The target was a CHAP domain-containing protein from Macrococcus.

Target sequence: MKYAYSLVGNGYDFDGYFGWQCVDLSNMYYFRLFKDYLRCEGAIDIPTWNNFTNRAKVYKNTPDFLAKPGDIVVWGYGFGIDKYGKHWGHTAVVLSADLNQITVVEQNWEGGGRTFTEKATKRSHPYHQNMWFIRPIYK

Starting minibinder: QIGELVRKLTPEQLLEAAEAAAKQPPADVDPEEIEKLRKEYLEELGKVSKSSKGKEVLELVRNFSDSQVYAFMRQIVHKLKEQ

Here is the predicted structure of the unmutated complex.
């Protein structure tokens, strides 16, 4: 059983601040794999602020892309918009996928950011154009 | 480009792709990129729509939302990979 499936149903506060942020869940997963943290201010920063050399490959979502279990997915511009209009993005861990949708474990998709408004939840999403997938290189 | 991909599939395969695309929930897409795709495949489908299945495909995809156009292109690309 993959570690990612074990996250469903719990709230995670990886950095001890701001409650159950979506980045906190992806950081718990990333830390288990690499003993290191994703560099970001918001989820939208993850694909570009990190050096994934020898750890993972970064894929932009294209029509020919197909996600795989274990991918860290990132939603970019248009997602996670705060009251000031800033687009923070969103992130989750892929549990399964087909060509039509991805199923992820995520938290704070429906929540308000700095609160404990949503526990880690299994949810399905379509492939939005403005997405990236970070695929760990497994040894 | 995209029109070339449409030509590589049978009318039955195109109908399957269109029906699957029609069922998909809304996705966030770039309207300008989608409009280019829509023009390209409608032009190509218009050229080759001689069968009843080909006409059925054209009628269905003509009314697609931008999100459904994107889903349709994903279906086409993946069906071509299966060949």

Every structure and binding effect described here was predicted by computer, and none was measured in an experiment.

## Step 1: Ala27

Mutating binder alanine 27 to glutamate made computed binding go down from the starting design, which was the first reference. The alanine sat in a loop against the target's Pro126 and His128. The mutant could not be placed reliably, perhaps because a longer, charged side chain fitted poorly there.

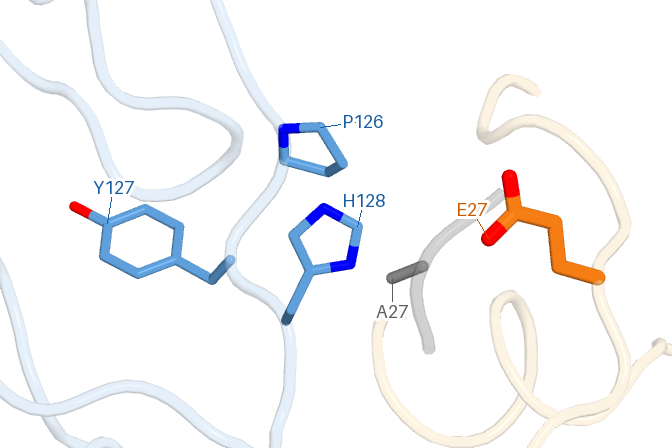
Alanine 27 (gray) to glutamate (orange), overlaid on the reference pose, with target Pro126, Tyr127 and His128 (blue). Only one of the repeated predictions is pictured each time, with dashes for its possible hydrogen bonds; the text follows the consensus of the predictions, so the two can differ.

## Step 2: Gln24 and Val29

Changing glutamine 24 to aspartate and valine 29 to glutamine scored far below the reference. These binder loop residues had rested against target Asn100 and Gln129, respectively. No dependable model of the new complex emerged, and either mutation could have been responsible.

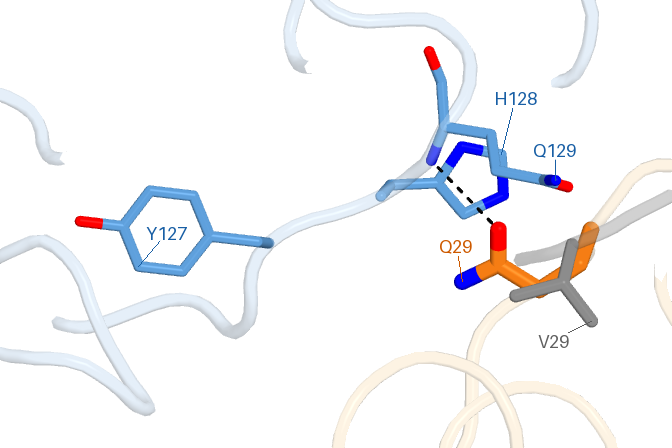
Valine 29 to glutamine, with target Tyr127, His128 and Gln129.

## Step 3: Arg74

With arginine 74 changed to valine, computed binding went down sharply. From the binder's fifth helix, the arginine had hydrogen-bonded to the backbone of target Thr62, Pro63, Phe65 and Leu99 while lying against Pro63 and Tyr127. Valine's short, nonpolar side chain cannot make such bonds, which probably explains why the mutant found no convincing position.

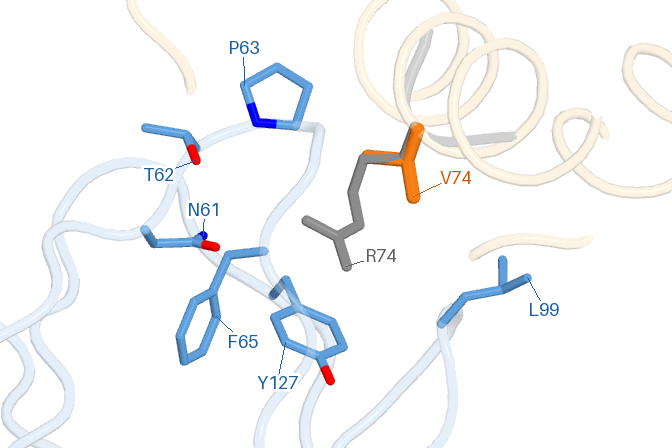
Arginine 74 to valine, overlaid on the reference pose, with target Thr62, Pro63, Phe65 and Leu99.

## Step 4: Glu33

Shortening glutamate 33 to aspartate was expected to hurt binding. The glutamate, in the binder's third helix, had hydrogen-bonded to target Gln129. Aspartate keeps the charge but may have lacked the reach, although the mutant's placement was too uncertain to tell.

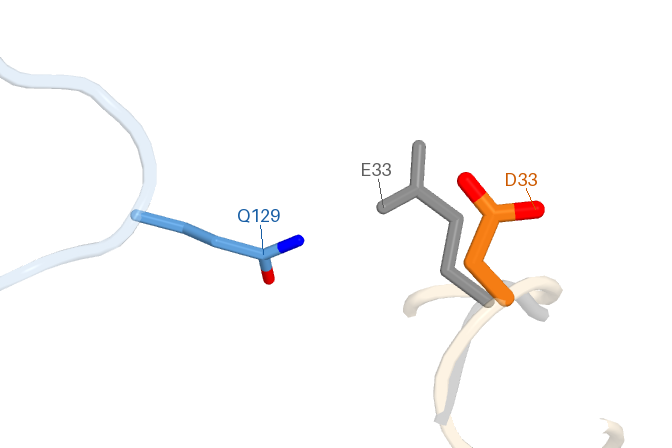
Glutamate 33 to aspartate, overlaid on the reference pose, with target Gln129.

## Step 5: Arg74

The mutation of binder arginine 74 to lysine scored far below the reference and gave no trustworthy complex. Positive charge alone was apparently not enough. Arginine's flat guanidinium group can donate hydrogen bonds across a spread of backbone carbonyls, an arrangement that lysine's compact amino group would struggle to copy.

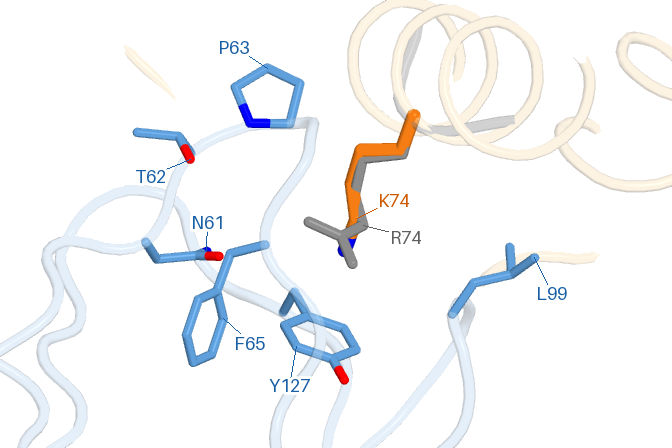
Arginine 74 to lysine, overlaid on the reference pose, with target Thr62, Pro63, Phe65 and Leu99.

## Step 6: Gln75

Changing glutamine 75 to histidine made computed binding go up, and this design became the reference. At this fifth-helix position, both side chains touched target Leu99 and hydrogen-bonded to Asn100.

The differences lay elsewhere. The backbone of binder Ala20 gained a hydrogen bond to target Asn100, and binder Asp28 and Met73 settled against target His128 and Pro63, respectively. The more rigid ring may have seated the binder better while preserving glutamine's polar role.

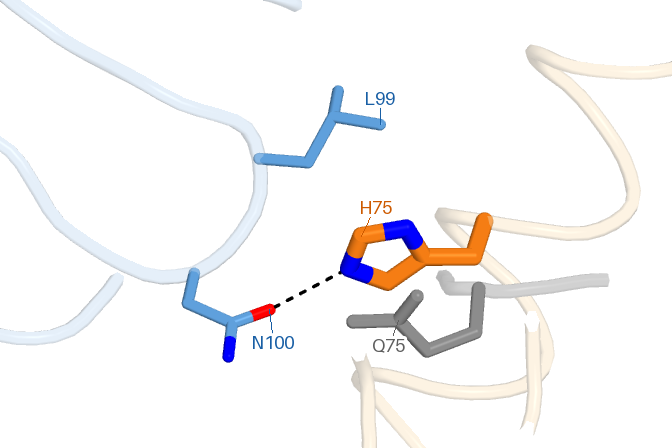
Glutamine 75 to histidine, with target Leu99 and Asn100.

## Step 7: Pro25 and Ala27

Together, proline 25 to glutamate and alanine 27 to tyrosine scored below the new reference. The proline had only grazed target Asn100, Gln101 and Pro126, and the glutamate found no lasting partner. The tyrosine traded alanine's contact with target Pro126 for packing against His128 and a hydrogen bond to the Gln129 backbone.

The binder also shifted. Its Asp28 left target His128 and picked up Tyr77 and Asn130, while its Ala20 lost the bond to target Asn100. The new contacts apparently did not make up for the old.

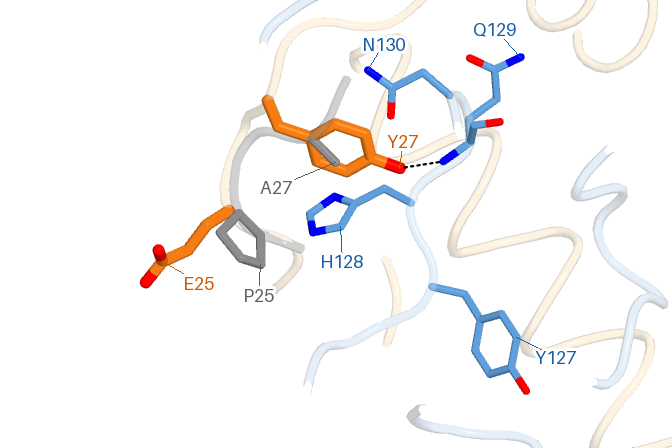
Alanine 27 to tyrosine and proline 25 to glutamate, with the old binder overlaid on the new pose beside target Tyr127, His128, Gln129 and Asn130.

## Step 8: Asp28 and Lys81

Aspartate 28 to tyrosine, paired with lysine 81 to arginine, left computed binding about level, so neither was kept. The tyrosine preserved the loop's backbone bonds to target His128 and Gln129 and added packing against target Tyr77 and Asn130. On the fifth helix, the arginine kept lysine's bond to the target Asp64 backbone and added a salt bridge to that residue.

Losses elsewhere, including the bond from binder His78 to the target Asp64 backbone, may have offset these gains.

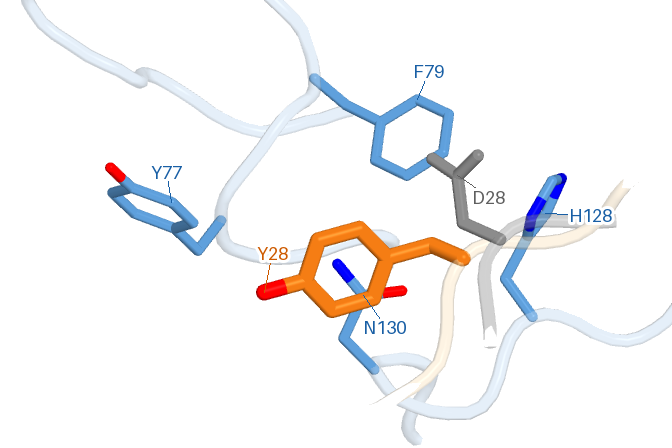
Aspartate 28 to tyrosine, with target Tyr77, Phe79, His128 and Asn130.

## Step 9: Met73 and Val77

Methionine 73 to tryptophan and valine 77 to serine together scored above the reference, and both were carried forward alongside His75. The tryptophan lay against target Pro63, as methionine had. One helical turn along, the serine touched target Pro63 as well as valine's partner, Asp64.

Binder His78 also gained a hydrogen bond to the target Phe65 backbone and contact with Leu66, and binder Tyr70 reached target Tyr127. Aromatic rings stack well on proline, and a small neighbor may have let the helix sit closer, but this step could not separate those effects.

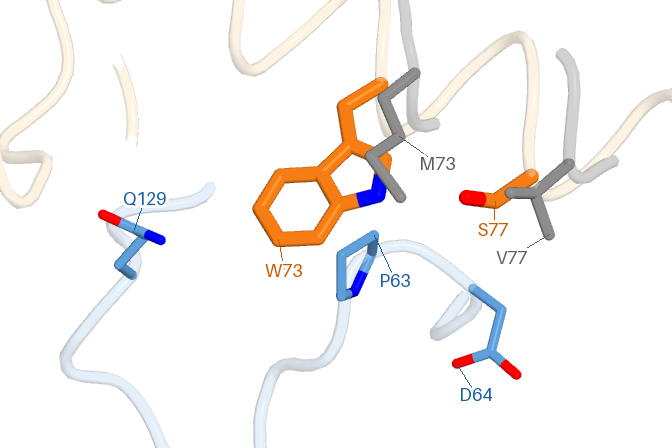
Valine 77 to serine and methionine 73 to tryptophan, with target Pro63, Asp64 and Gln129.

## Step 10: Trp73

Mutating tryptophan 73 to lysine was expected to hurt a great deal. The lysine still reached target Pro63 and also touched Asp64, but binder Arg74 lost its hydrogen bonds to target Asn61 and the Thr62 backbone. A flexible, charged chain was probably a poor substitute for a broad ring against the proline.

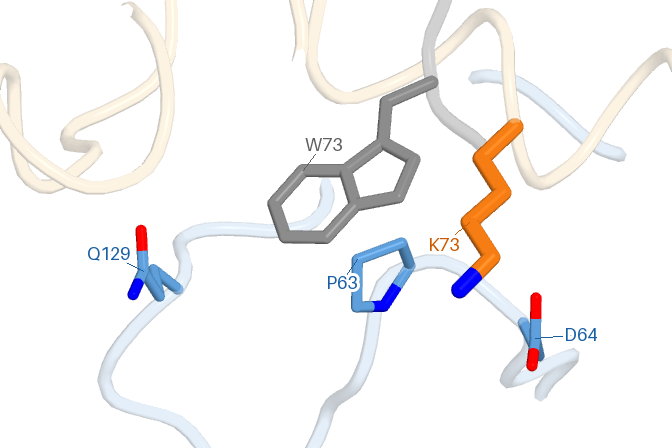
Tryptophan 73 to lysine, with target Pro63, Asp64 and Gln129.

## Step 11: Trp73

Changing tryptophan 73 to tyrosine sent computed binding far down. Contact with target Pro63 survived, but binder Tyr70 came away from target Tyr127, and binder His78 lost its bond to target Phe65 and its contact with Leu66. These were the gains of step 9, suggesting that tryptophan's larger ring system helped hold its neighbors in place.

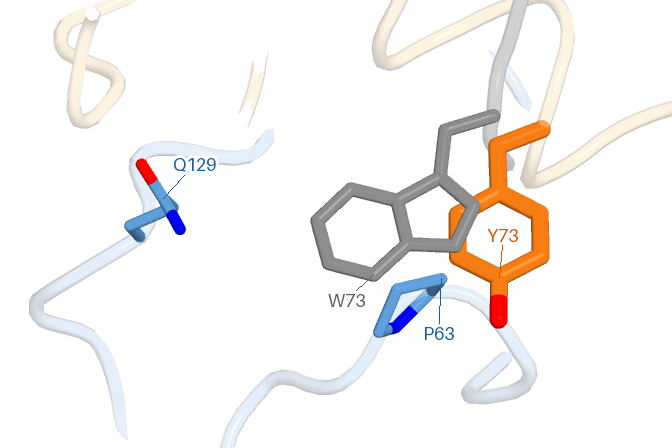
Tryptophan 73 to tyrosine, with target Pro63 and Gln129.

## Step 12: Asp28 and Arg74

A design combining aspartate 28 to glutamate with arginine 74 to proline scored far below the reference. Its position on the target was unresolved. The aspartate had engaged target Phe79, His128 and Gln129, but the proline was the likelier culprit, since it removed arginine's hydrogen bonds and tends to disrupt helices.

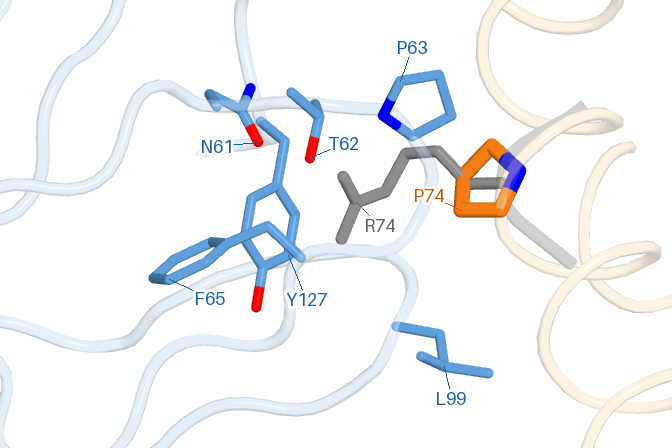
Arginine 74 to proline, overlaid on the reference pose, with target Asn61, Thr62, Pro63, Phe65 and Leu99.

## Step 13: Asp30 and Ser77

After aspartate 30 to glutamine and serine 77 to tyrosine, computed binding went down steeply. The glutamine kept the loop's backbone bond to target Gln129 and added packing there. The tyrosine touched target Pro63 and Asp64 just as serine had, while binder His78 lost target Leu66. A bulky ring may have crowded the helix, though such modest contact changes did not fully explain the drop.

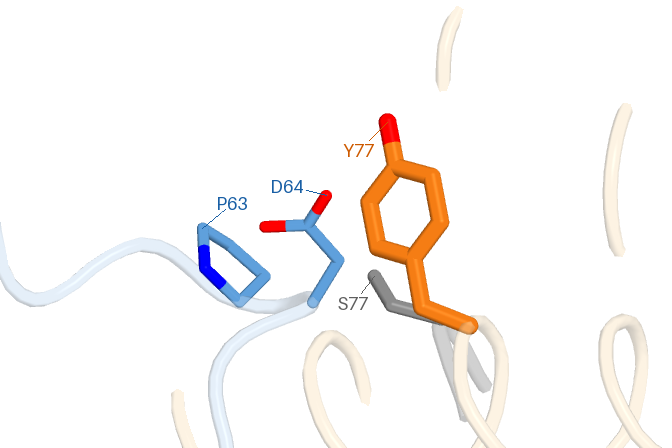
Serine 77 to tyrosine, with target Pro63 and Asp64.

## Step 14: Val29 and Asp30

Valine 29 to tyrosine plus aspartate 30 to serine was expected to hurt badly. Both positions let go of target Gln129, with the tyrosine leaning on His128 instead and the serine making no consistent contact. Binder Asp28 also lost its backbone bond and packing with target His128. The pair seemed to pull the loop out of alignment.

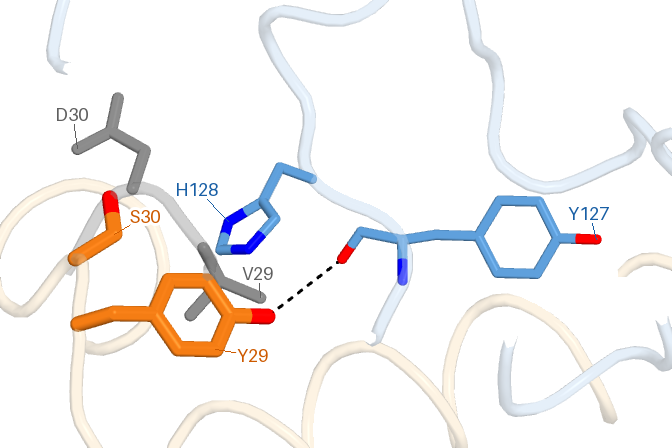
Valine 29 to tyrosine and aspartate 30 to serine, with the old binder overlaid on the new pose beside target Tyr127 and His128.

## Step 15: Ala27 and Arg74

Mutating alanine 27 to leucine and arginine 74 to tyrosine gave a design that scored far below the reference, with no reliable bound arrangement. Leucine added bulk where alanine had met target Pro126. Tyrosine was unlikely to reproduce arginine's bonds to the target backbone, a loss that could account for the result by itself, judging from steps 3 and 5.

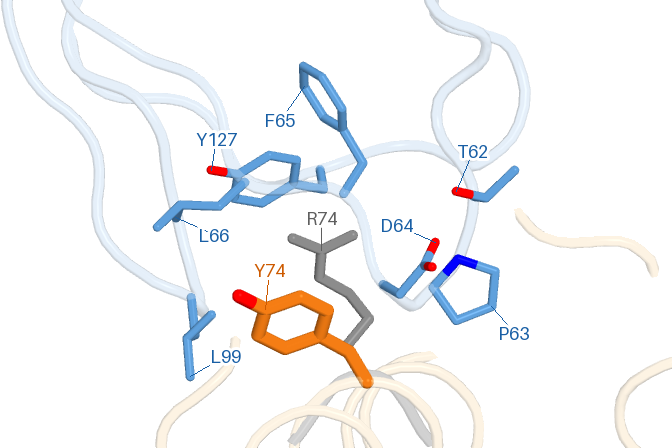
Arginine 74 to tyrosine, overlaid on the reference pose, with target Thr62, Pro63, Phe65, Leu99 and Tyr127.

## Step 16: Gly3

Glycine 3 to alanine made essentially no difference to computed binding, and the reference stayed. Alanine generally suits a helix better than glycine, but neither residue held a persistent contact with the target from this spot in the binder's first helix.

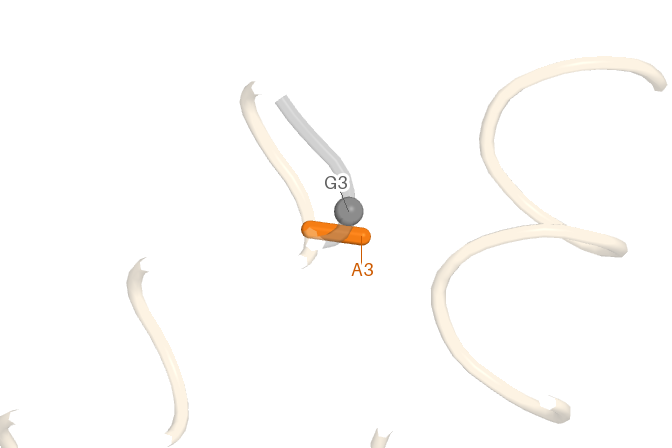
Glycine 3 to alanine, with no target residue near enough to show.

## Step 17: Asp30

Changing aspartate 30 to asparagine was expected to help, and the mutant became the reference. The loop's backbone bond to target Gln129 was unchanged. Binder Gln24 gained packing against target Asn100, while binder Ala20, Ala27 and Tyr70 lost their links to target Asn100, Pro126 and Tyr127, respectively.

The contacts offered no clear explanation. Removing a negative charge near the binder's own Asp28 and Glu33, with little change in shape, may have eased repulsion.

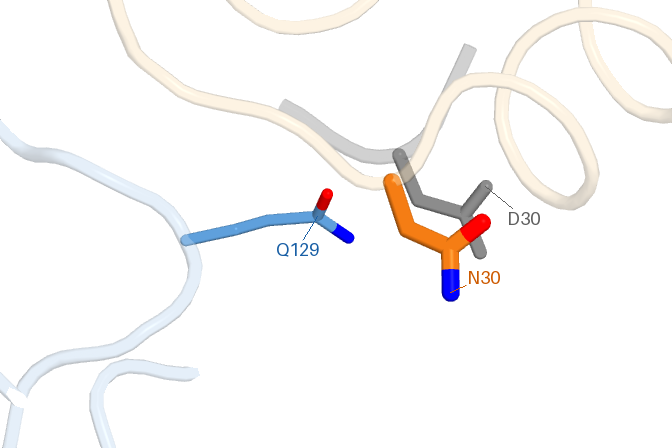
Aspartate 30 to asparagine, with target Gln129.

## Step 18: Asp28 and Tyr70

With aspartate 28 changed to histidine and tyrosine 70 to asparagine, computed binding went far down. The histidine kept the backbone bonds to target His128 and Gln129 but lost Phe79. The asparagine touched only target Pro63, giving up tyrosine's hydrogen bond to Asn61 and its packing against His128 and Gln129.

Farther along the helix, binder Ser77 separated from target Pro63 and Asp64. Losing a tyrosine that bridged these target loops was a plausible cause, though it was never mutated alone.

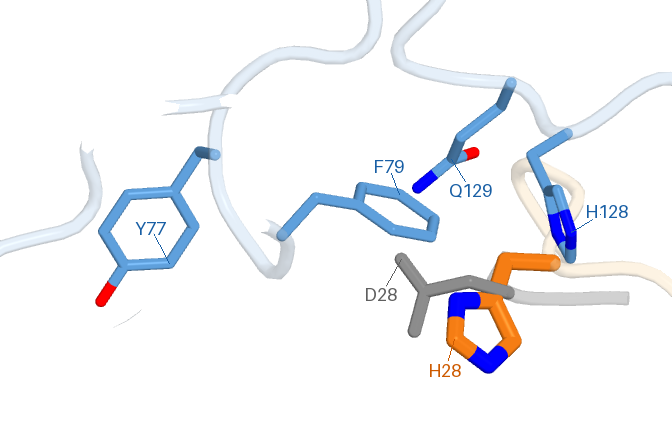
Aspartate 28 to histidine, with target Tyr77, Phe79, His128 and Gln129.

## Step 19: Gln24

Glutamine 24 to tyrosine scored far below the reference. The tyrosine still touched target Asn100 but lost glutamine's hydrogen bond to it, instead reaching Pro126 and bonding to the Tyr127 backbone. Meanwhile, binder His78 lost its bonds to the backbone of target Pro63 and Asp64. Accommodating the ring in the loop may have loosened the helix.

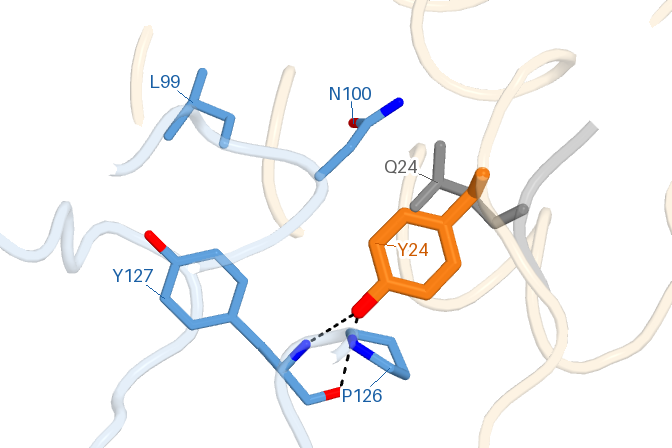
Glutamine 24 to tyrosine, with target Leu99, Asn100, Pro126 and Tyr127.

## The resulting design

The best design came from step 17, with computed binding far above the start and a confidently predicted interface. It carried glutamine 75 to histidine, methionine 73 to tryptophan, valine 77 to serine and aspartate 30 to asparagine.

Final sequence: QIGELVRKLTPEQLLEAAEAAAKQPPADVNPEEIEKLRKEYLEELGKVSKSSKGKEVLELVRNFSDSQVYAFWRHISHKLKEQ

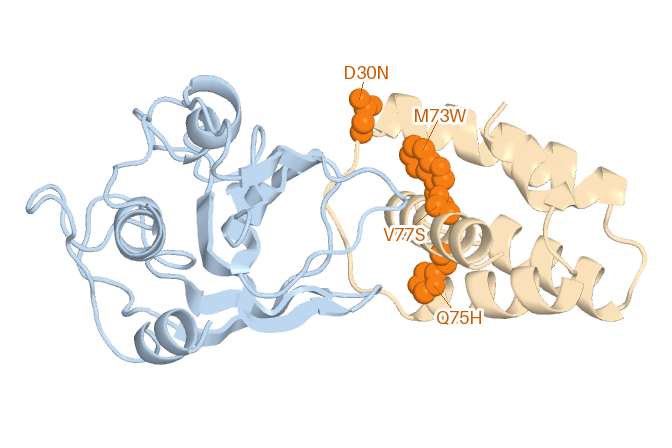
The whole final complex, with the target pale blue, the binder pale orange and side chains that differ from the start as orange spheres.

## What this target wants

The target site consisted of loops with exposed backbone, and the predictions favored a helix that could hydrogen-bond to them. Binder Arg74 was central, bonding to target Asn61 and the backbone of Phe65 and Leu99. Every design that replaced it scored far lower. Binder His78 and Lys81 extended the backbone bonding around target Asp64, and binder Tyr70 linked target Asn61 with His128 and Gln129, although none of these was tested alone.

On the same helix, the predictions favored tryptophan at 73 against target Pro63 and histidine at 75 beside target Leu99 and Asn100. A small residue appeared to suit binder position 77, on the evidence of paired mutations only.

The binder loop did best with the backbone of positions 28 and 30 aligned along target His128 and Gln129. The favored side chains were a hydrogen-bonding glutamine at 24, a small alanine at 27, a neutral asparagine at 30 and, just beyond the loop, a full-length glutamate at 33.

The predictions argued against bulky residues at binder positions 24, 27, 29 and 77, most directly at 24. They also disfavored seemingly conservative swaps: lysine at 74, tyrosine at 73 and aspartate at 33. New side-chain contacts generally brought no computed benefit when they came at the expense of the backbone hydrogen bonds already in place.